Antibody substitutions at the surface of a MliC family protein

The target is a MliC family protein from Terasakiella sp.: MFKLHKHLFIVSLTLLSGACAMAQSNLTSYKCDDLAEISVQWQDDKALLQVGKTQKISLVHVRAASGARYANNQHEIWEHHGELRWTDKNGTVHLCKPTLP

The starting antibody Fv, numbered sequentially along each chain, is: VH: EVQLQQSGAELVRPGASVKLSCTASGFGDTFEFMHWVKQRPEQGLEWIGRIYPKHGIKRYAPKFQDKATITADTSSNTAYLQLSSLTSEDTAVYYCTREDDDIADAVAYWGQGTTLTVSS VL: DIQMTQTTSSLSASLGDRVTISCRASQDIFKELNWYQQKPDGTVKLLIYYNSKLYSGVPSRFSGSGSGTDYSLTISNLEQEDIATYFCQQYFSGLLTFGGGTKVEIK

Computed backbone of the complex, before any changes:
């Protein structure tokens, strides 16, 4: 937590590295294994998923044994160790890695 | 002790609808992901879908999306499975299940099953 | 959908035998697989989670192994109470699917 924040304490204090309950970045961009580009805007009890430049999709936080899991009736994302698993409305799983800002 | 108590057997005619219930007890104040599973006679287990009662979020297997409706009542710790436009293919035992608190998508707790018979 | 295939629908073994039940996924599921036991009376219990982890209260004669698309459940010393049908189940996709089941009988 604080040791991860000290080199980003100015405008970019929000660290990567997936800090647990505290938001380190409001927005993370990903490239998926099928070359899809997505972004997630992280909030406390929800996440906003955007596929490409489409309308943002609201997901709510759900319990998980590890990592951060968010879902709605059609989409699910599960972030673990900085990588993201996205299950789309068709049940297709996309394995996504963050892109550098 | 944790329990999932399901409603009793149902005998219904084709074209009707039915609503099955499952009441959870012994889980403290947590009413987490509840799942429904179908098993036709002499066949395997089929996942129907799940609900997260706290937020009402539900997800279905594709083949059940137009057949099943899952709802929940957090005040009574009860989950429901409604099946519409019943046919003989809906004759099955239906299990409600709950995930273990520490293991996502591992349905560790199973109800006793409810037998649904669709017969003319 | 991720299909789970248990090619052997039924097998017979003697008490004390080592029994292995196979399960194949249609794609890599990264060990996100569980094993369940269904007794003849319909009672279902979780045996193994995350491929190889023994669920609380399950006898140590049960073990799971595998990776990629190929997984197995082993009963090291078959007992009378192990007469049941065994199902694998993936949770990698979040849309759960079960294998067709393998019925174990005592010959």
């Amino acid at each position: 937590m604080f040791k991860l924040h000290k080199h980003l304490f100015i405008v970019s204090l929000t660290l990567l590295s997936g800090a647990c309950a505290m938001a380190q970045s409001n927005l993370t961009s990903y490239k998926c294994d099928d070359l899809a580009e997505i972004s997630v805007q992280w909030q406390d009890d929800k996440a906003l998923l955007q596929v490409g430049k489409t309308q943002k999709i609201s997901l709510v936080h759900v319990r998980a044994a590890s990592g951060a899991r968010y879902a709605n009736n059609q989409h699910e994302i599960w972030e673990h160790h900085g990588e993201l698993r996205w299950t789309d409305k068709n049940g297709t799983v996309h394995l996504c890695k963050p892109t550098l800002p | 002790e944790v329990q999932l108590q399901q409603s009793g057997a149902e005998l219904v005619r084709p074209g009707a609808s039915v609503k099955l219930s499952c009441t959870a007890s012994g889980f403290g104040d947590t009413f987490e992901f509840m799942h429904w599973v179908k098993q036709r006679p002499e066949q395997g287990l089929e996942w129907i879908g799940r609900i997260y009662p706290k937020h009402g979020i539900k997800r279905y297997a594709p083949k059940f999306q137009d057949k099943a409706t899952i709802t929940a009542d957090t005040s009574s710790n009860t989950a429901y499975l409604q099946l519409s436009s019943l046919t003989s293919e809906d004759t099955a035992v239906y299990y409600c299940t709950r995930e273990d608190d520490d293991i996502a998508d591992a349905v560790a707790y199973w109800g006793q099953g409810t037998t649904l018979t669709v017969s003319s | 959908d991720i299909q789970m295939t248990q090619t052997t629908s039924s097998l017979s073994a003697s008490l004390g035998d080592r029994v292995t039940i196979s399960c194949r996924a249609s794609q890599d599921i990264f060990k996100e697989l569980n094993w369940y036991q269904q007794k003849p009376d319909g009672t279902v219990k979780l045996l193994i989670y995350y491929n190889s982890k023994l669920y609380s209260g399950v006898p140590s004669r049960f073990s799971g192994s595998g990776s990629g698309t190929d997984y197995s459940l082993t009963i090291s010393n078959l007992e009378q109470e192990d007469i049941a049908t065994y199902f694998c189940q993936q949770y990698f996709s979040g849309l759960l699917t079960f294998g067709g089941g393998t019925k174990v009988e005592i010959k």

All structures and outcomes described here are computed predictions, not laboratory measurements.

The first variant, heavy-chain Y52N with light-chain F92V, is predicted to destabilize the complex relative to the starting design. In CDR-H2, asparagine loses the tyrosine's packing against target V62. In CDR-L3, valine retains its contacts with target R85 but cannot reach target V93 and L95. Either loss of hydrophobic contact could be responsible, and the starting design remains the incumbent.

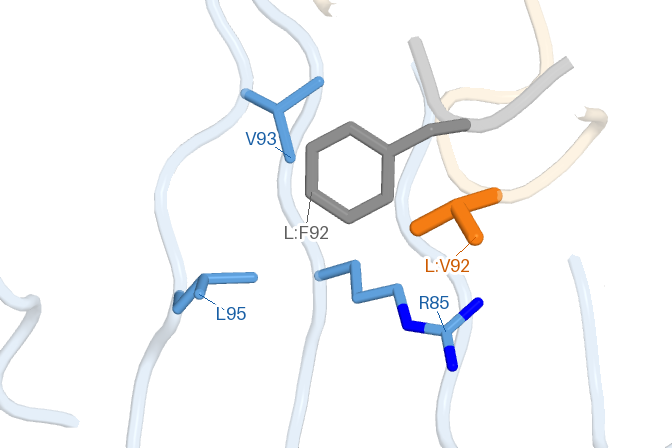
Light-chain F92V beside target R85, V93 and L95, with the old side chain gray, the new one orange and target residues blue. Here and below, any dashes link polar atoms that lie close in one sampled model; the description keeps to bonds found in a majority of the models.

With light-chain E32W/S93Y, predicted affinity falls. The CDR-L1 tryptophan lies against target W78 and R85 but gives up the salt bridge to R85. The CDR-L3 tyrosine meets target V93, while a backbone hydrogen bond to target T87 disappears. The added aromatic packing apparently does not repay the lost polar interactions.

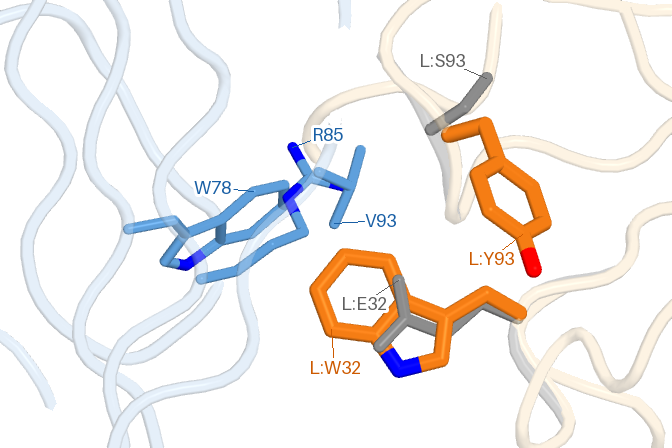
Light-chain E32W/S93Y near target W78, R85 and V93, with the old binder superposed on the new pose.

Heavy-chain K58W with light-chain S93N is far inferior by the score. The original residues, in CDR-H2 and CDR-L3, hydrogen-bond through their backbones to target N73 and T87, respectively. The variant cannot be placed reliably on the target, so there are no new contacts to explain the result.

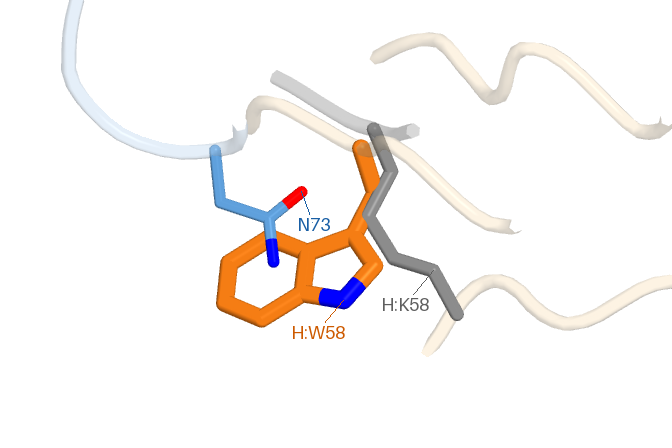
Heavy-chain K58W beside target N73.

Pairing heavy-chain A104Y with light-chain L95P is expected to hurt greatly. The CDR-H3 alanine only grazes target R69, and the CDR-L3 leucine rests on target G91. No dependable binding geometry emerges for the variant. Tyrosine may crowd the interface, or proline may distort its loop.

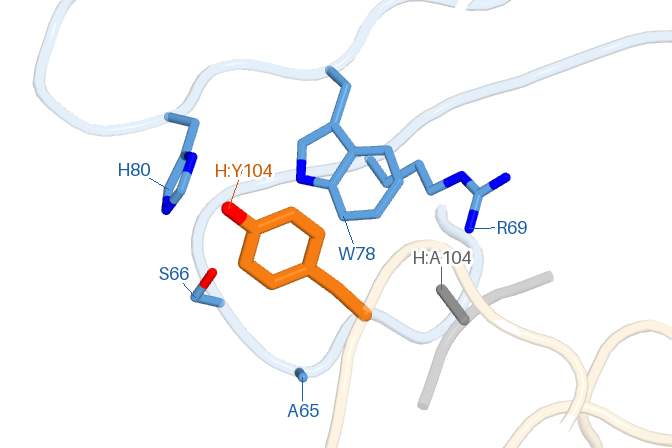
Heavy-chain A104Y among target A65, S66, R69, W78 and H80.

Predicted affinity falls with heavy-chain K58R and light-chain F92P. Arginine preserves the backbone hydrogen bond to target N73. Proline, however, only brushes target R85 and T87, losing the phenylalanine's backbone bond to R85 and its packing across R85, V93 and L95. The light-chain substitution is therefore the likelier cause.

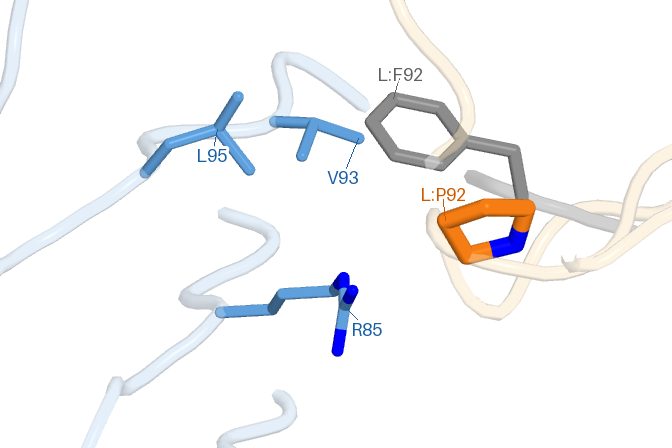
Light-chain F92P beside target R85, V93 and L95.

Heavy-chain K58T/D101Y is predicted to stabilize the complex and becomes the incumbent. Threonine keeps the backbone bond to target N73. In CDR-H3, tyrosine lies against target R63, replacing the aspartate's salt bridge and backbone hydrogen bond, while heavy-chain E99 gains a salt bridge to target R69. Aromatic rings pair well with arginine's flat, charged end, which may contribute, although neither substitution is tested alone.

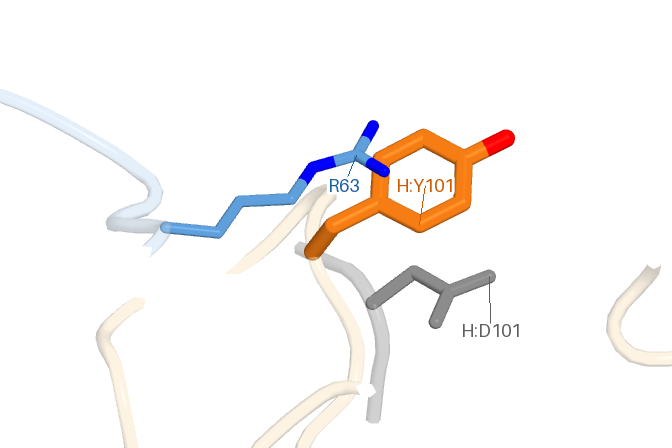
Heavy-chain D101Y beside target R63.

Against this new incumbent, heavy-chain Y52Q/R59A is far inferior by the score. Both positions lie in CDR-H2. The tyrosine covers target V62 and hydrogen-bonds to the backbone of target R63, while the arginine bonds to the backbones of target Q74 and D88. The variant has no trustworthy modelled orientation, plausibly because both anchors go at once.

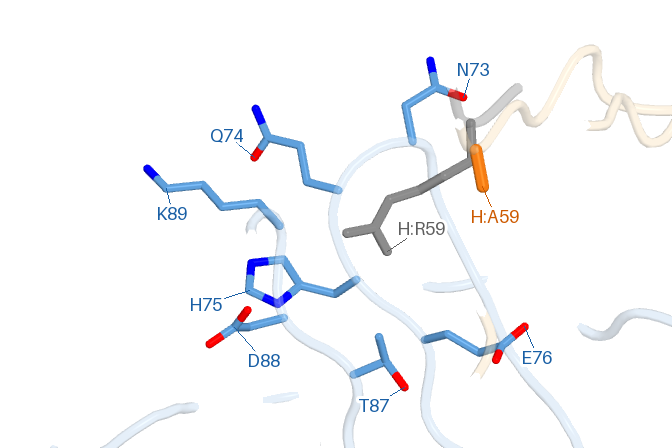
Heavy-chain R59A with nearby target residues, including Q74, E76 and D88.

Heavy-chain I57G/R59M is predicted to destabilize the complex severely. The CDR-H2 isoleucine nestles against target V60, A71 and N72, and glycine has no side chain to fill that space. Methionine approaches arginine's length but cannot donate its hydrogen bonds. Either deficit could matter, though the variant's placement is too uncertain to show which.

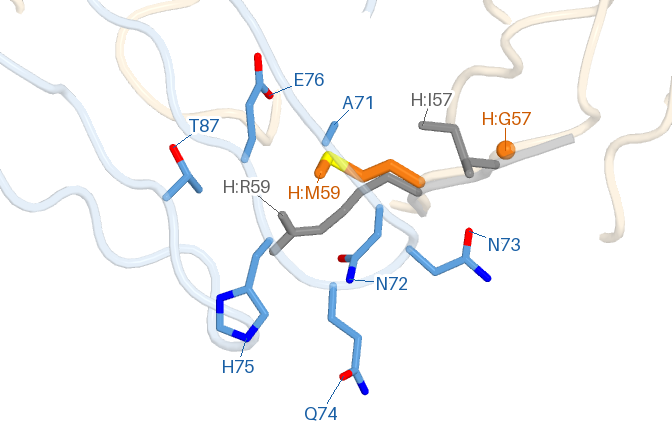
Heavy-chain I57G/R59M near target A71, N72 and Q74, with the variant superposed on the earlier design's pose.

Combining heavy-chain R59Q with light-chain F92L/S93K makes predicted affinity fall sharply. Glutamine is shorter than arginine and may fail to bridge target Q74 and D88. The light-chain substitutions alter the segment that meets target R85, T87, V93 and L95. With no reliable structure for the complex, their effects cannot be separated.

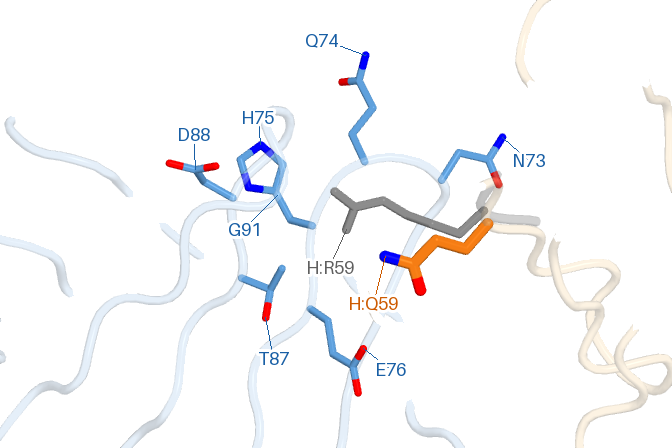
Heavy-chain R59Q near target Q74, E76 and D88, with the variant overlaid on the earlier design's pose.

Heavy-chain H55M/I57G/D105Y is expected to hurt substantially. In the incumbent, the CDR-H2 histidine touches target V60 and bonds to the backbone of target H61. The CDR-H3 aspartate fits against target A64, A65 and W78 and bonds to the A65 backbone. Tyrosine may be too bulky there, and the isoleucine side chain is again removed, but the variant settles into no credible arrangement that could confirm either explanation.

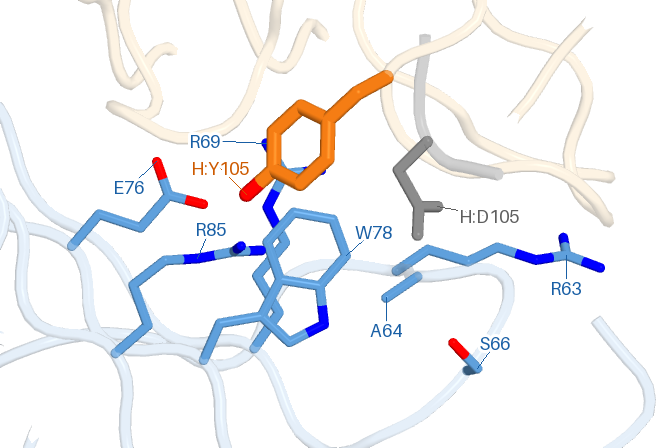
Heavy-chain D105Y near target A64, R69 and W78, with the variant set onto the earlier design's pose.

The heavy-chain E32K/D105G variant is inferior by the score. In CDR-H1, a salt bridge to target R63 gives way to two positive charges side by side. Glycine abandons the aspartate's contacts with target A64, A65 and W78, although heavy-chain A104 now meets W78. Repulsion and lost packing probably both contribute.

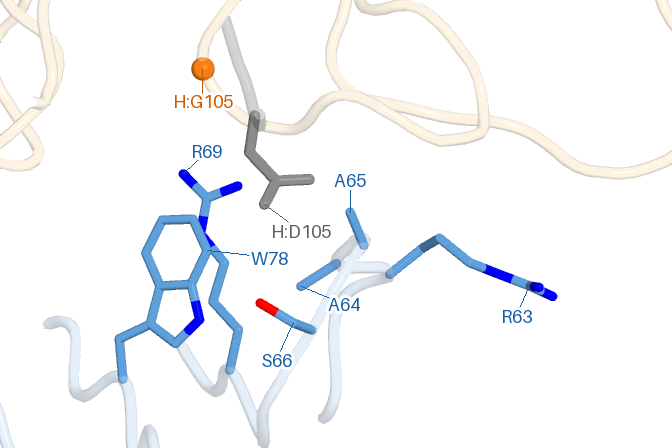
Heavy-chain D105G with target residues including A64, A65 and W78.

Predicted affinity falls steeply with heavy-chain G28S and light-chain F92L. Neither glycine nor serine at this CDR-H1 position makes lasting contact with the target. Leucine still reaches target R85 and V93 but loses target L95 and the backbone bond to R85. This suggests that the ring fits better, though the contacts do not explain so large a drop.

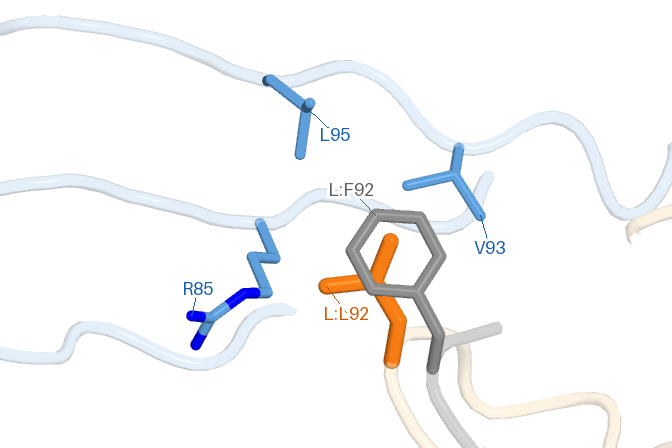
Light-chain F92L beside target R85, V93 and L95.

Light-chain K53H/S93N is predicted to destabilize the complex. Position 53, in CDR-L2, has no persistent target contact in either form. Asparagine skims target T87, G91 and V93 without the serine's backbone bond to T87, and light-chain L95 loses its packing against target G91. A small residue at position 93 may help seat CDR-L3.

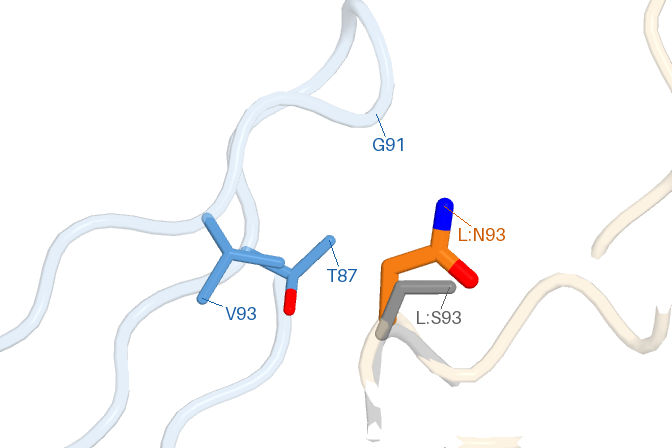
Light-chain S93N beside target T87, G91 and V93.

Heavy-chain F31D with light-chain F30Y is superior by the score, and both substitutions are carried forward. In CDR-H1, a phenylalanine with no stable target contact becomes an aspartate at the fringe of target R63. In CDR-L1, tyrosine maintains the packing against target L95. Elsewhere, heavy-chain Y101 gains a backbone bond to target R63, and heavy-chain D105 a salt bridge to target R69. Better charge complementarity around these arginines is a plausible explanation.

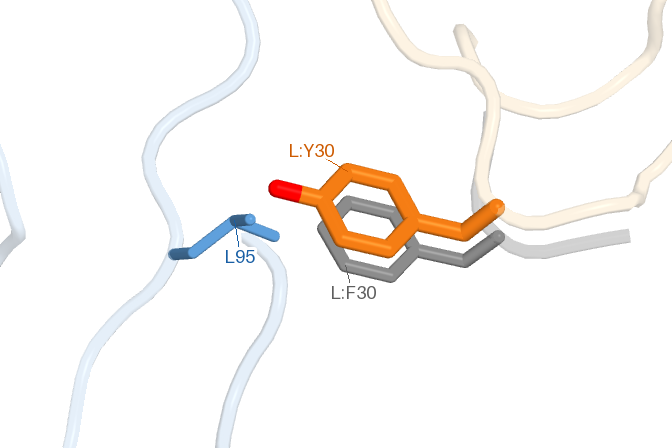
Light-chain F30Y beside target L95.

Heavy-chain F33Y/Y101G leaves predicted affinity essentially unchanged, so the incumbent stays. Either ring at CDR-H1 position 33 lies against target V62 and R69. Glycine gives up the tyrosine's contacts with target R63 but forms a backbone-to-backbone hydrogen bond with target A65, while heavy-chain D102 forms a salt bridge to R63. The gains and losses appear to cancel.

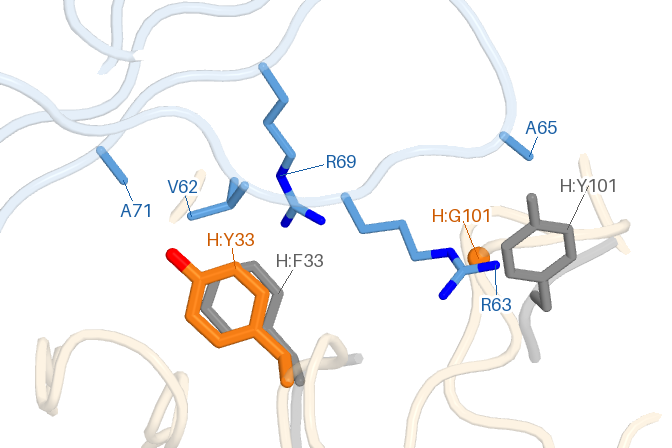
Heavy-chain F33Y/Y101G with target V62, R63, A65, R69 and A71.

With heavy-chain D31E/H55Y/Y101T, predicted affinity rises, and the variant becomes the incumbent. The longer glutamate now lies against target R63. Tyrosine keeps the contact with target V60, though not the histidine's bond to target H61. Threonine touches target R63 and A64 but drops the backbone bond to R63, and heavy-chain D105 trades its salt bridge to target R69 for packing against target A64 and A65. A closer fit along this target loop may explain the gain, which cannot be assigned to any one substitution.

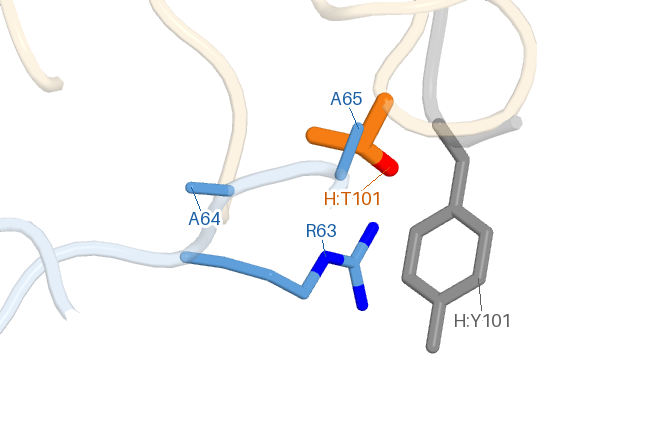
Heavy-chain Y101T beside target R63, A64 and A65.

This last incumbent is the best design overall, far superior to the start by the score and with a confidently modelled interface. It carries heavy-chain F31E/H55Y/K58T/D101T and light-chain F30Y: VH: EVQLQQSGAELVRPGASVKLSCTASGFGDTEEFMHWVKQRPEQGLEWIGRIYPKYGITRYAPKFQDKATITADTSSNTAYLQLSSLTSEDTAVYYCTREDTDIADAVAYWGQGTTLTVSS VL: DIQMTQTTSSLSASLGDRVTISCRASQDIYKELNWYQQKPDGTVKLLIYYNSKLYSGVPSRFSGSGSGTDYSLTISNLEQEDIATYFCQQYFSGLLTFGGGTKVEIK

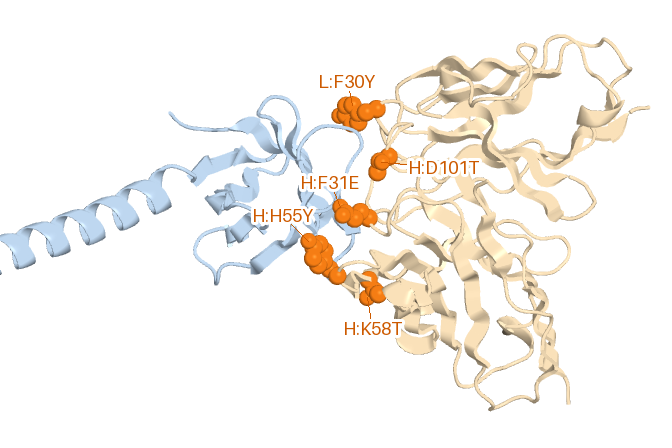
The whole final complex, with the target pale blue, the binder pale orange and side chains that differ from the start as orange spheres.

The predictions favor a binder that meets this target's arginines with acidic side chains. In the final model, heavy-chain D29 pairs with target R63 while heavy-chain E31 lies against it, heavy-chain E99 pairs with target R69, and light-chain E32 with target R85. Heavy-chain position 101 need not be acidic and accommodates tyrosine, threonine or glycine.

For the hydrophobic patches, the predictions favor aromatic rings at heavy-chain 33, 52 and 55 and isoleucine at heavy-chain 57, covering target V60, V62 and A71. They also favor a ring at light-chain 30 and phenylalanine at light-chain 92 around target V93 and L95. The preferred polar anchors are heavy-chain R59 and D105, whose side chains hydrogen-bond to the target backbone.

Because substitutions always come in combination, the warnings are inferences. The predictions argue against a positive charge beside target R63, bulk at heavy-chain 104 or light-chain 93, tryptophan at heavy-chain 58, proline at light-chain 92 or 95, and replacement of heavy-chain Y52, I57, R59 or D105 or light-chain F92.